# An antibody Fv against a bacterial nucleotidyltransferase domain protein

Target sequence: MWCFPIKKAILFGSYAKGTFDKDSDMDLAIFSDYFEKMGRVEGTAFLLLTAMDYDVDLEPIAFTAKEYMEPTGLVQEIIDTGKDIPITMDRVKGTITSPL

Starting Fv: VH: EVQLVESGGGLVQPGGSLRLSCAASGFTFSSYVMNWVRQAPGKGLEWVSWIFGDINWNYYADSVKGRFTISRDNAKNSLSLQMNSLRDEDTAVYYCARMVLLSRGLFIDVWGQGTTVTVSS VL: DIQMTQSPSSVSASVGDRVTITCRASQGKIKKLAWYQQKPGKAPKFLIYAASNLASGVPSRFSGSGSGTDFTLTISSLQPEDFATYYCLQTYKFPWTFGGGTKVEIK

Here is the predicted structure of the unmutated complex.
């Protein structure tokens, strides 16, 4: 459970296409204005470090909300081929939650 | 070439203070989470702390929490460790280290040469 | 805390030998394990990440395997420059913890 405003969360890659196996990571694009100050590297590090206490194989990538609203390249592909993840605003214990 | 150069080590009495510095070059410093890792004489490695470049977020090992303060100056490409209330067990070589994002997560990839801190009566 | 236990603590070997070093975590389902090589008086050198991926410039005689709690580093044919102490590091949970090290020595 991440404790910051999330504009959109999109599952992509092998999990979205149904080609995953037991060793596949869950590819997750997180779009938020919170990442405007951070670059993609530090934003993604933030997501990984906040997820570290949970028992999931998560590969998050941080994107700005602007990148969701004005998509190009990889972001456009993620939007076109990915699956939206419902976002639950649960602040208890600061747990990182994926609906999947 | 990515380089990290530590300085500020020395001899200090228990209860004393020291400030370590690390000069970074060859990469966009503000974009990387930075670390301190230490190694006591004849012993293994111990992670000490990390700090983000673009947000105010840092984390400490329990052994140093409340006594050590990690900080950085992105304009000067400088990482610092303020060490207060020093103890004999803080004697170690202190390494500045970069955290890198790779396809499978976060890892420490580049280390400085280290600076030696000796806490002794 | 996750304790990382390395074995053996030291091994004596000759050039050309196959050397296997193990690292065991006290708990967890770890995939984020790194290996480092350290020579006396020098900083650690990044060797392997995510249990099995070679860092840039690392010779192919090094390999890593494992997941969960049991991990190995293998040197398929030991070279003179490989005599060093090797450390594992888990970056799965805070605090990040290193193994105690395995010293590879000349027989």
């Amino acid at each position: 459970m991440w404790c910051f405003p999330i504009k959109k969360a999109i599952l992509f890659g092998s999990y979205a296409k149904g080609t995953f196996d037991k060793d596949s990571d869950m590819d997750l694009a997180i779009f938020s204005d919170y990442f405007e100050k951070m670059g993609r590297v530090e934003g993604t590090a933030f997501l990984l470090l906040t997820a570290m206490d949970y028992d999931v194989d998560l590969e998050p990538i941080a994107f700005t909300a602007k990148e969701y609203m004005e998509p190009t390249g990889l972001v456009q592909e993620i939007i076109d081929t990915g699956k939206d993840i419902p976002i639950t605003m649960d602040r208890v214990k600061g747990t990182i939650t994926s609906p999947l | 070439e990515v380089q990290l150069v530590e300085s500020g080590g020395g001899l200090v009495q228990p209860g004393g203070s020291l400030r370590l510095s690390c000069a970074a070059s060859g990469f966009t410093f503000s974009s990387y989470v930075m670390n301190w890792v230490r190694q006591a004489p004849g012993k293994g490695l111990e992670w000490v702390s990390w700090i983000f470049g673009d947000i105010n977020w840092n984390y400490y090992a329990d052994s140093v929490k409340g006594r050590f303060t990690i900080s950085r100056d992105n304009a000067k490409n400088s990482l610092s460790l303020q060490m207060n209330s020093l103890r004999d067990e803080d004697t170690a070589v202190y390494y500045c280290a970069r955290m890198v994002l790779l396809s499978r997560g976060l890892f420490i990839d580049v280390w400085g040469q280290g600076t030696t801190v000796t806490v002794s009566s | 805390d996750i304790q990382m236990t390395q074995s053996p603590s030291s091994v004596s070997a000759s050039v050309g030998d196959r050397v296997t070093i193990t690292c065991r975590a006290s708990q967890g389902k770890i995939k984020k394990l790194a290996w480092y090589q350290q020579k006396p008086g020098k900083a650690p050198k990044f060797l392997i990440y995510a249990a099995s991926n070679l860092a840039s410039g690392v010779p192919s005689r090094f390999s890593g395997s494992g997941s969960g709690t049991d991990f190995t580093l293998t040197i398929s044919s030991l070279q003179p420059e490989d005599f060093a102490t090797y450390y594992c590091l888990q970056t799965y949970k805070f605090p990040w913890t290193f193994g105690g090290g395995t010293k590879v020595e000349i027989k």

The target is a bacterial polymerase beta nucleotidyltransferase domain-containing protein. The site centers on a helix that presents a hydrophobic face of Ala45, Phe46, Leu48, Leu49 and Met52 between the acidic Glu42 and Asp53. Nearby loops and strands contribute Met38 and more carboxylates, including Asp25, Asp27, Asp57 and Glu59.

Antibody residues are marked VH or VL and numbered sequentially along each chain; unmarked residues belong to the target. Each variant is built on and compared with the baseline, the best design so far. All structures and effects described here are predictions from models, untested by experiment.

## CDR-H2 and CDR-L3 along the helix

The first variant changes VH Asp54 to Ser. The aspartate lies against Met38 and hydrogen-bonds to Glu42 through its backbone, bringing like charges together. The mutation is predicted to be beneficial and enters the baseline. Serine keeps the backbone bond and adds a side-chain hydrogen bond to Glu42, so the gain probably comes from replacing a repelling carboxylate with a donor.

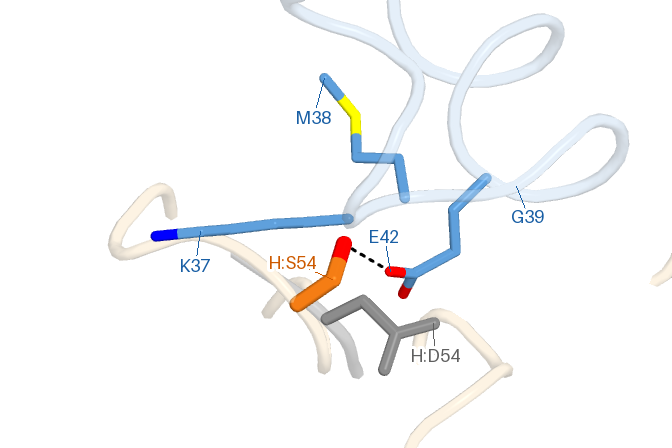
VH Asp54 to Ser beside Met38 and Glu42, with the old side chain gray, the new one orange and target residues blue. These views use one predicted model apiece and draw its polar contacts as dashes; the text follows the consensus of the predictions, so the two can differ.

VH Trp57, which covers Phe46, Leu49 and Thr50, is next changed to Asn. The predicted effect is neutral, and the baseline stands. Asparagine only grazes Phe46, which suggests that the large indole contributes less than its contacts imply.

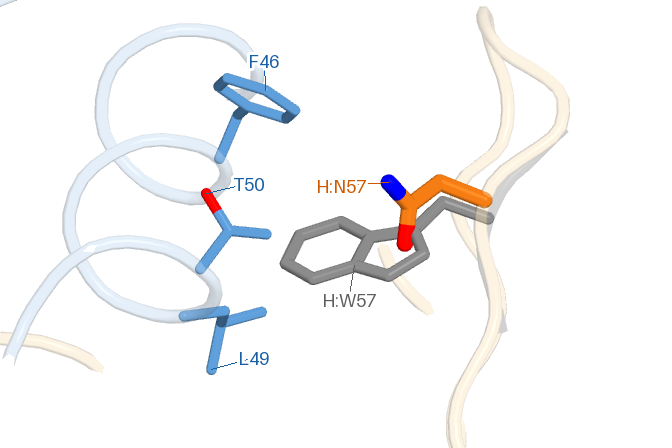
VH Trp57 to Asn, with Phe46, Leu49 and Thr50.

Another variant combines VH Ser54 to Arg, VH Asn56 to Gly and VH Trp57 to Phe. The serine bonds to Glu42, the asparagine has no lasting contact, and the tryptophan lies on the helix. This set is predicted to be deleterious and is dropped. Arginine rests against Met38 and Glu42 without forming a salt bridge, while phenylalanine touches Phe46 and Thr50 but misses Leu49. Loss of the serine's hydrogen bond or added flexibility from glycine could be responsible, but neither is isolated.

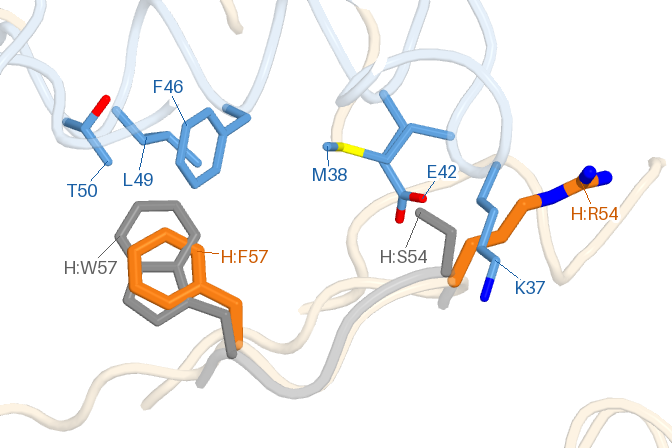
VH Ser54 to Arg and VH Trp57 to Phe, with Met38, Glu42, Phe46, Leu49 and Thr50.

VH Trp57 to Phe is then paired with VL Phe94 to His. Both original rings touch Leu49, and the VL ring also meets Met52. The pair is predicted to be beneficial, and both mutations are carried forward. The new rings give up Leu49, with VH Phe57 retaining Phe46 and Thr50 and VL His94 retaining Met52. These contacts do not explain the gain.

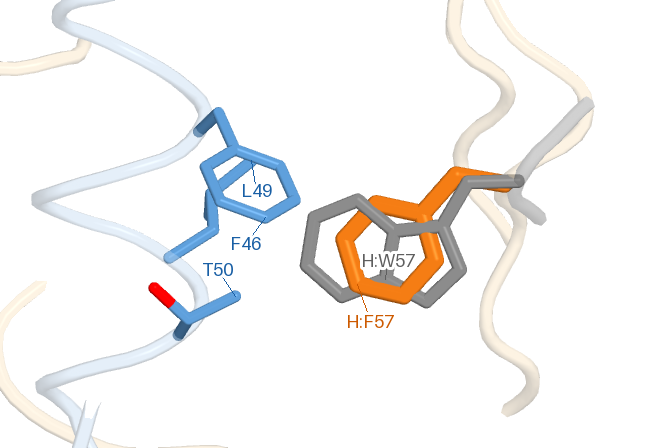
VH Trp57 to Phe, with Phe46, Leu49 and Thr50.

## Around Glu42

VH Gly53 to Ser and VH Phe57 to Tyr alter a glycine whose backbone bonds to Glu42 and the ring lying on Phe46 and Thr50. Together they are predicted to be neutral and are not retained. Both positions keep their contacts, while VH Ser54 and VL His94 gain hydrogen bonds to the target backbone. The added hydroxyls appear to be accommodated without finding target partners of their own.

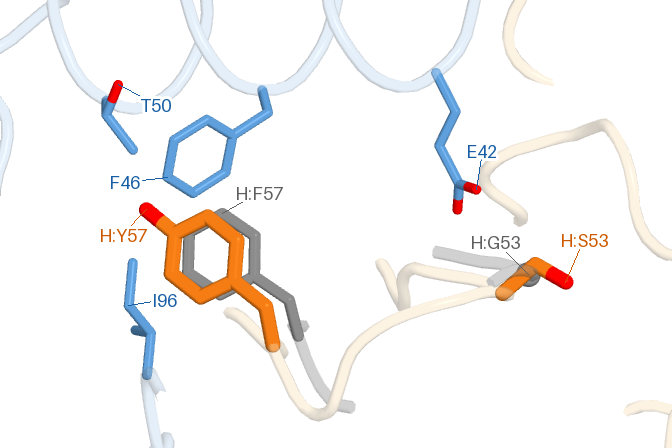
VH Gly53 to Ser and VH Phe57 to Tyr, with Glu42, Phe46 and Thr50.

In CDR-H1, VH Val33 to His replaces a small side chain that touches Glu42. The mutation is predicted to be deleterious, so valine stays. Histidine reaches Ala45 as well as Glu42, but VH Gly53 loses its bond to Glu42 and VH Arg104 its bond to the Glu59 backbone. The larger ring probably unsettles the fit of neighboring loops.

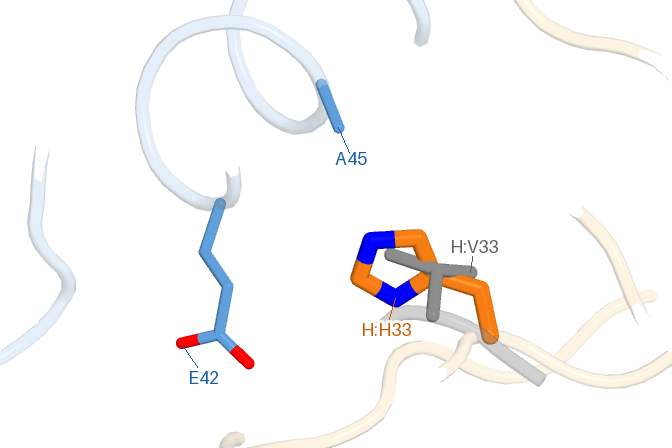
VH Val33 to His, with Glu42 and Ala45.

The next variant carries VH Tyr32 to Ala, VH Gly53 to Tyr and VL Trp96 to Phe. Beforehand, the tyrosine brushes Glu42, the glycine bonds to it, and the tryptophan spans Leu49 and Met52. The prediction is neutral, leaving the baseline unchanged. VH Ala32 makes no stable contact, VH Tyr53 trades the backbone bond for packing against Glu42, and VL Phe96 keeps only Met52. Gains elsewhere, including a hydrogen bond from VH Tyr59 to Asp53, may offset the losses.

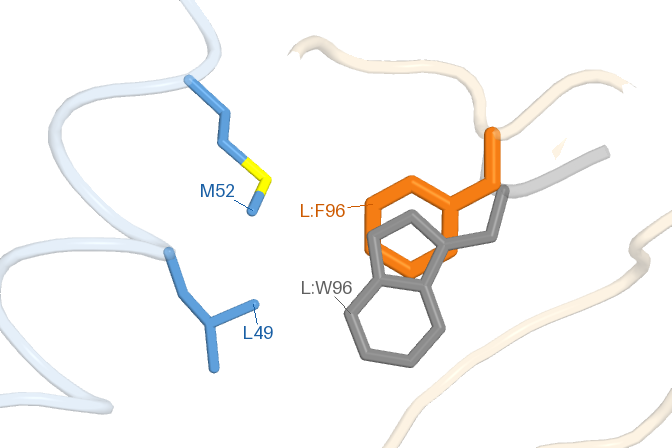
VL Trp96 to Phe, with Leu49 and Met52.

## The acidic borders and nearby loops

VH Ser54 to Thr and VL His94 to Lys act at opposite ends of the helix, where the serine bonds to Glu42 and the histidine touches Met52. This variant is predicted to be neutral and is set aside. Threonine preserves the hydrogen bonds and reaches Lys37; lysine bonds to the Leu49 backbone and forms a salt bridge with Asp53. The cost of desolvating these charges may cancel their attraction.

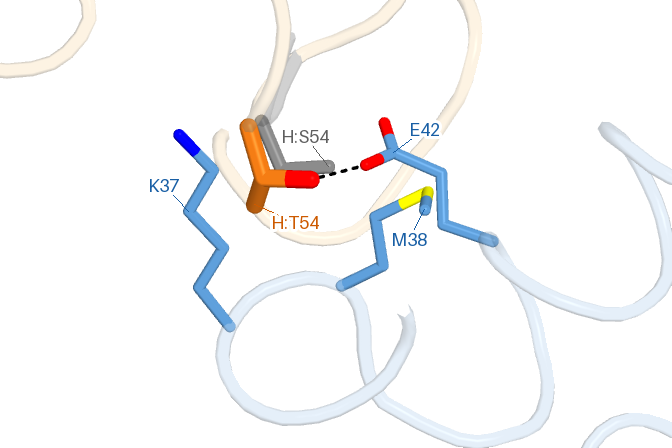
VH Ser54 to Thr, with Lys37, Met38 and Glu42.

VH Ile55 to Arg comes with VH Arg104 to Asn. The isoleucine sits against Met38 and Phe46, while the CDR-H3 arginine pairs with Asp27 and Glu59 and touches Ile61. The combination is predicted to be deleterious and is discarded. VH Arg55 leaves Phe46 for Tyr34, and VH Asn104 hydrogen-bonds to Glu59 but cannot form salt bridges. Lost charge pairing is a plausible cause, though either mutation could contribute.

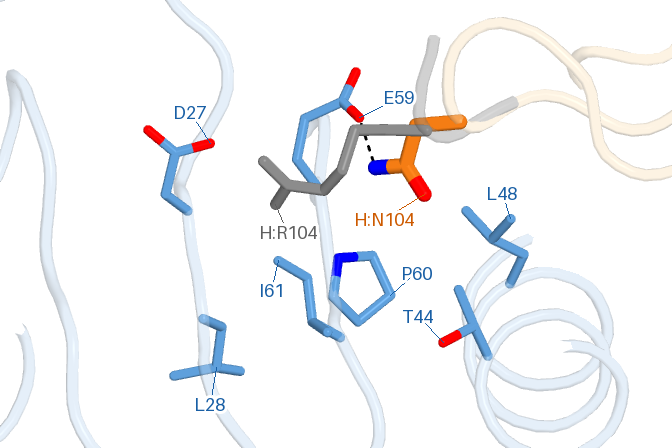
VH Arg104 to Asn, with Asp27, Glu59 and Ile61.

A further variant joins VH Ser54 to Arg, VH Tyr59 to Arg and VL Trp96 to Leu. In the baseline, the serine engages Met38 and Glu42, the tyrosine has no persistent partner, and the tryptophan covers Leu49 and Met52. The set is predicted to be beneficial and becomes the baseline. VH Arg54 now forms a salt bridge with Glu42, as does VH Arg59 with Asp53. VL Leu96 keeps Met52, and VH Ser31 gains a hydrogen bond to Glu42. Charge complementarity probably helps, although no single mutation can take the credit. VH Arg54 lacks its bridge in the earlier deleterious variant, so its value may depend on its neighbors.

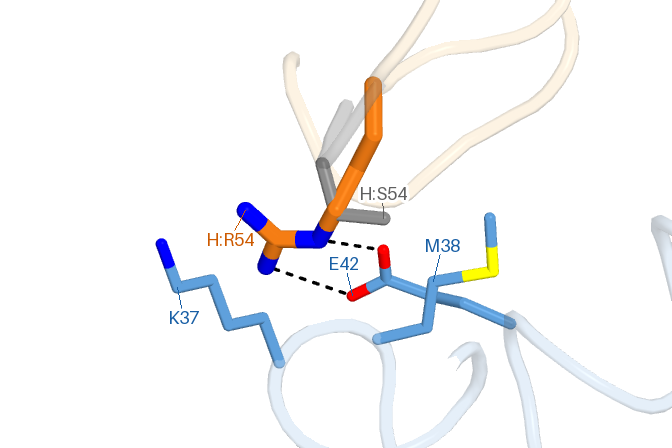
VH Ser54 to Arg, with Lys37, Met38 and Glu42.

VH Ser31 to Ala, VH Arg59 to Val and VL Tyr92 to Val replace the polar partners of Glu42, Asp53 and Asp57, respectively. The net effect is predicted to be neutral, and none is adopted. Those polar bonds disappear, but VH Arg104 regains Glu59 and Ile61. Either this compensates, or the lost bonds are worth little.

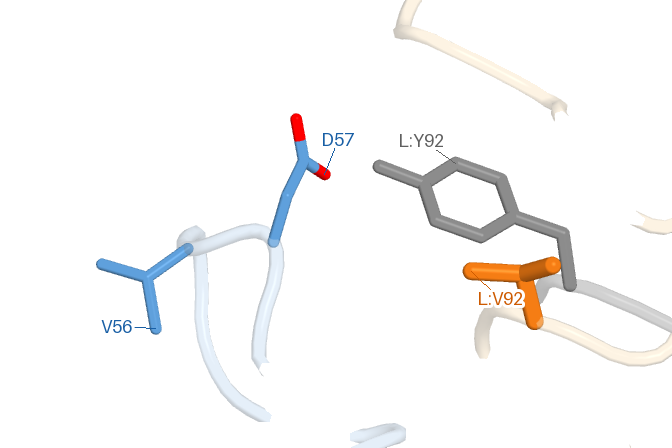
VL Tyr92 to Val, with Val56 and Asp57.

Next come VH Ile55 to Asp, VH Arg59 to Tyr and VL Leu96 to Phe, at positions that contact Phe46, Asp53 and Met52, respectively. These are predicted to be neutral together, so the baseline holds. Aspartate exchanges Phe46 for a hydrogen bond to Tyr34, tyrosine only skims Asp53, and phenylalanine stays on Met52. VH Arg104 again picks up Glu59, possibly balancing the lost bridge to Asp53.

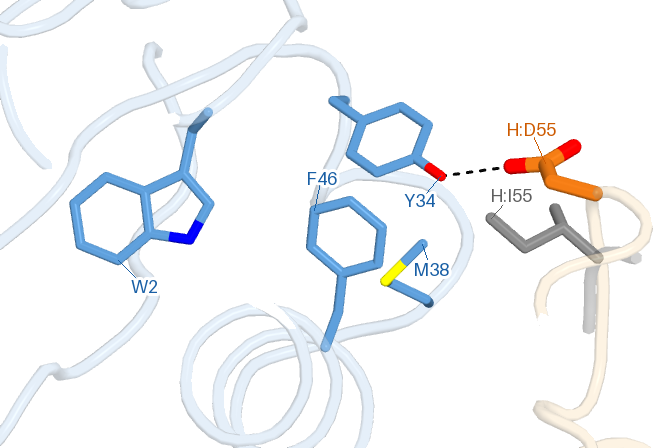
VH Ile55 to Asp, with Tyr34, Met38 and Phe46.

## The hydrophobic face of the helix

VH Phe52 to Leu changes a ring seated against Met38, Ala45 and Phe46. This single mutation is predicted to be deleterious, and phenylalanine is kept. Leucine holds Phe46 but trades Met38 and Ala45 for Glu42 and Leu49, while VH Ser31 loses Glu42 and VH Phe57 loses Leu49. Since both side chains are hydrophobic, the ring's size and flat shape probably matter.

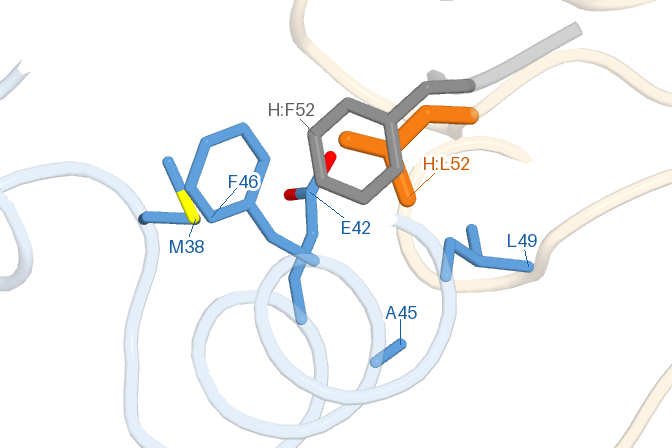
VH Phe52 to Leu, with Met38, Glu42, Ala45, Phe46 and Leu49.

VH Phe52 to Tyr is combined with VH Phe57 to Tyr and VH Leu106 to Phe. Both baseline rings touch Phe46, and the leucine fits against Ala45, Leu48 and Leu49. The variant is predicted to be strongly deleterious and is not kept. VH Tyr52 loses Met38 and Ala45 while gaining Leu49, VH Tyr57 adds Thr50, and VH Phe106 adds Met52; elsewhere, VH Leu101 loses Val41. Because VH Tyr57 also occurs in a neutral variant, crowding at VH 52 or VH 106, or a poorly accommodated hydroxyl at VH 52, seems the likelier cause.

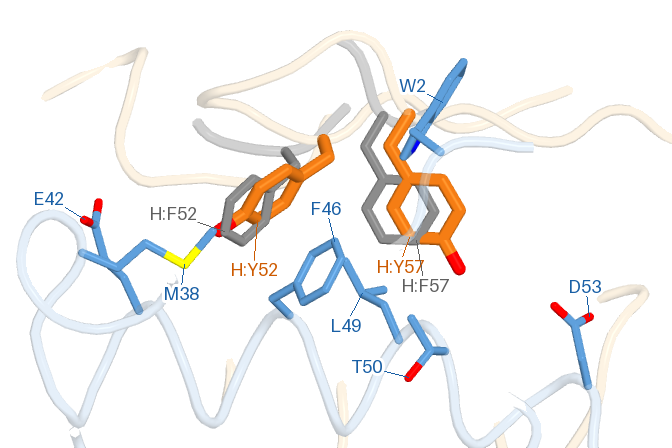
VH Phe52 to Tyr and VH Phe57 to Tyr, with Met38, Phe46, Leu49 and Thr50.

VH Trp50 to Tyr and VL Thr91 to Arg change an indole resting on Leu49 and a threonine at the fringe of Met52. The pair is predicted to be deleterious, and the baseline remains. Tyrosine still meets Leu49 and arginine lies along Leu49 and Met52, but the Fv shifts on the target. A long, charged side chain may suit this nonpolar patch poorly, though the smaller ring could also contribute.

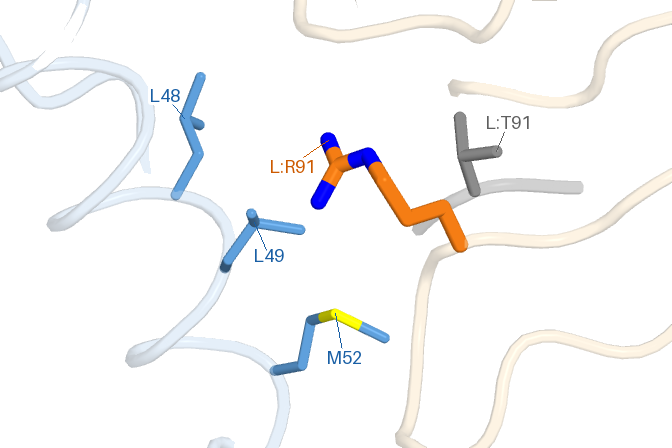
VL Thr91 to Arg, with Leu48, Leu49 and Met52.

## The interface as a whole

The best design carries VH Asp54 to Arg, VH Trp57 to Phe, VH Tyr59 to Arg, VL Phe94 to His and VL Trp96 to Leu. It is predicted to be far better than the starting Fv, with moderate confidence in the modelled interface.

Final Fv: VH: EVQLVESGGGLVQPGGSLRLSCAASGFTFSSYVMNWVRQAPGKGLEWVSWIFGRINFNRYADSVKGRFTISRDNAKNSLSLQMNSLRDEDTAVYYCARMVLLSRGLFIDVWGQGTTVTVSS VL: DIQMTQSPSSVSASVGDRVTITCRASQGKIKKLAWYQQKPGKAPKFLIYAASNLASGVPSRFSGSGSGTDFTLTISSLQPEDFATYYCLQTYKHPLTFGGGTKVEIK

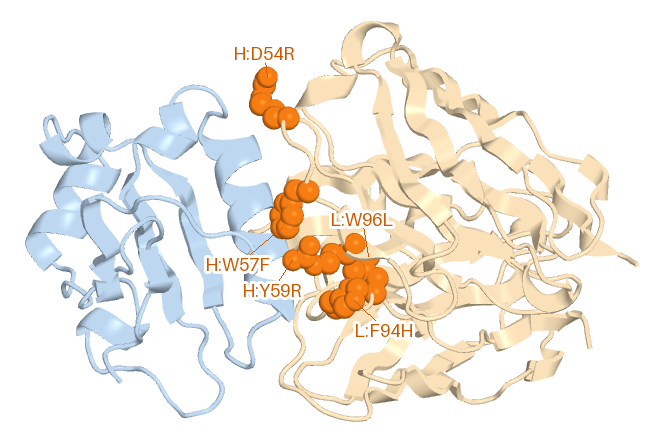
The final complex, with the target pale blue, the Fv pale orange and side chains that differ from the start as orange spheres.

The predictions favor a closely fitted hydrophobic center: VH Phe52 on Met38, Ala45 and Phe46, VH Leu106 on Ala45, Leu48 and Leu49, and VH Trp50 on Leu49. Beside it, VH 57 and VL 96 accept smaller side chains than tryptophan.

Around this center, they favor hydrogen-bond donors and positive charges facing the target's carboxylates. VH 54 suits Glu42 as serine, threonine or, with suitable neighbors, arginine. VH Arg104 pairs with Asp27, VL Lys31 with Asp25 and VL Lys32 with Glu59, whereas the bridge from VH Arg59 to Asp53 appears replaceable.

They disfavor aspartate at VH 54, histidine at VH 33 and leucine at VH 52. Combined mutations also caution, less directly, against removing VH Arg104 or adding bulk or charge to the center, where extra contacts can accompany a poorer predicted fit.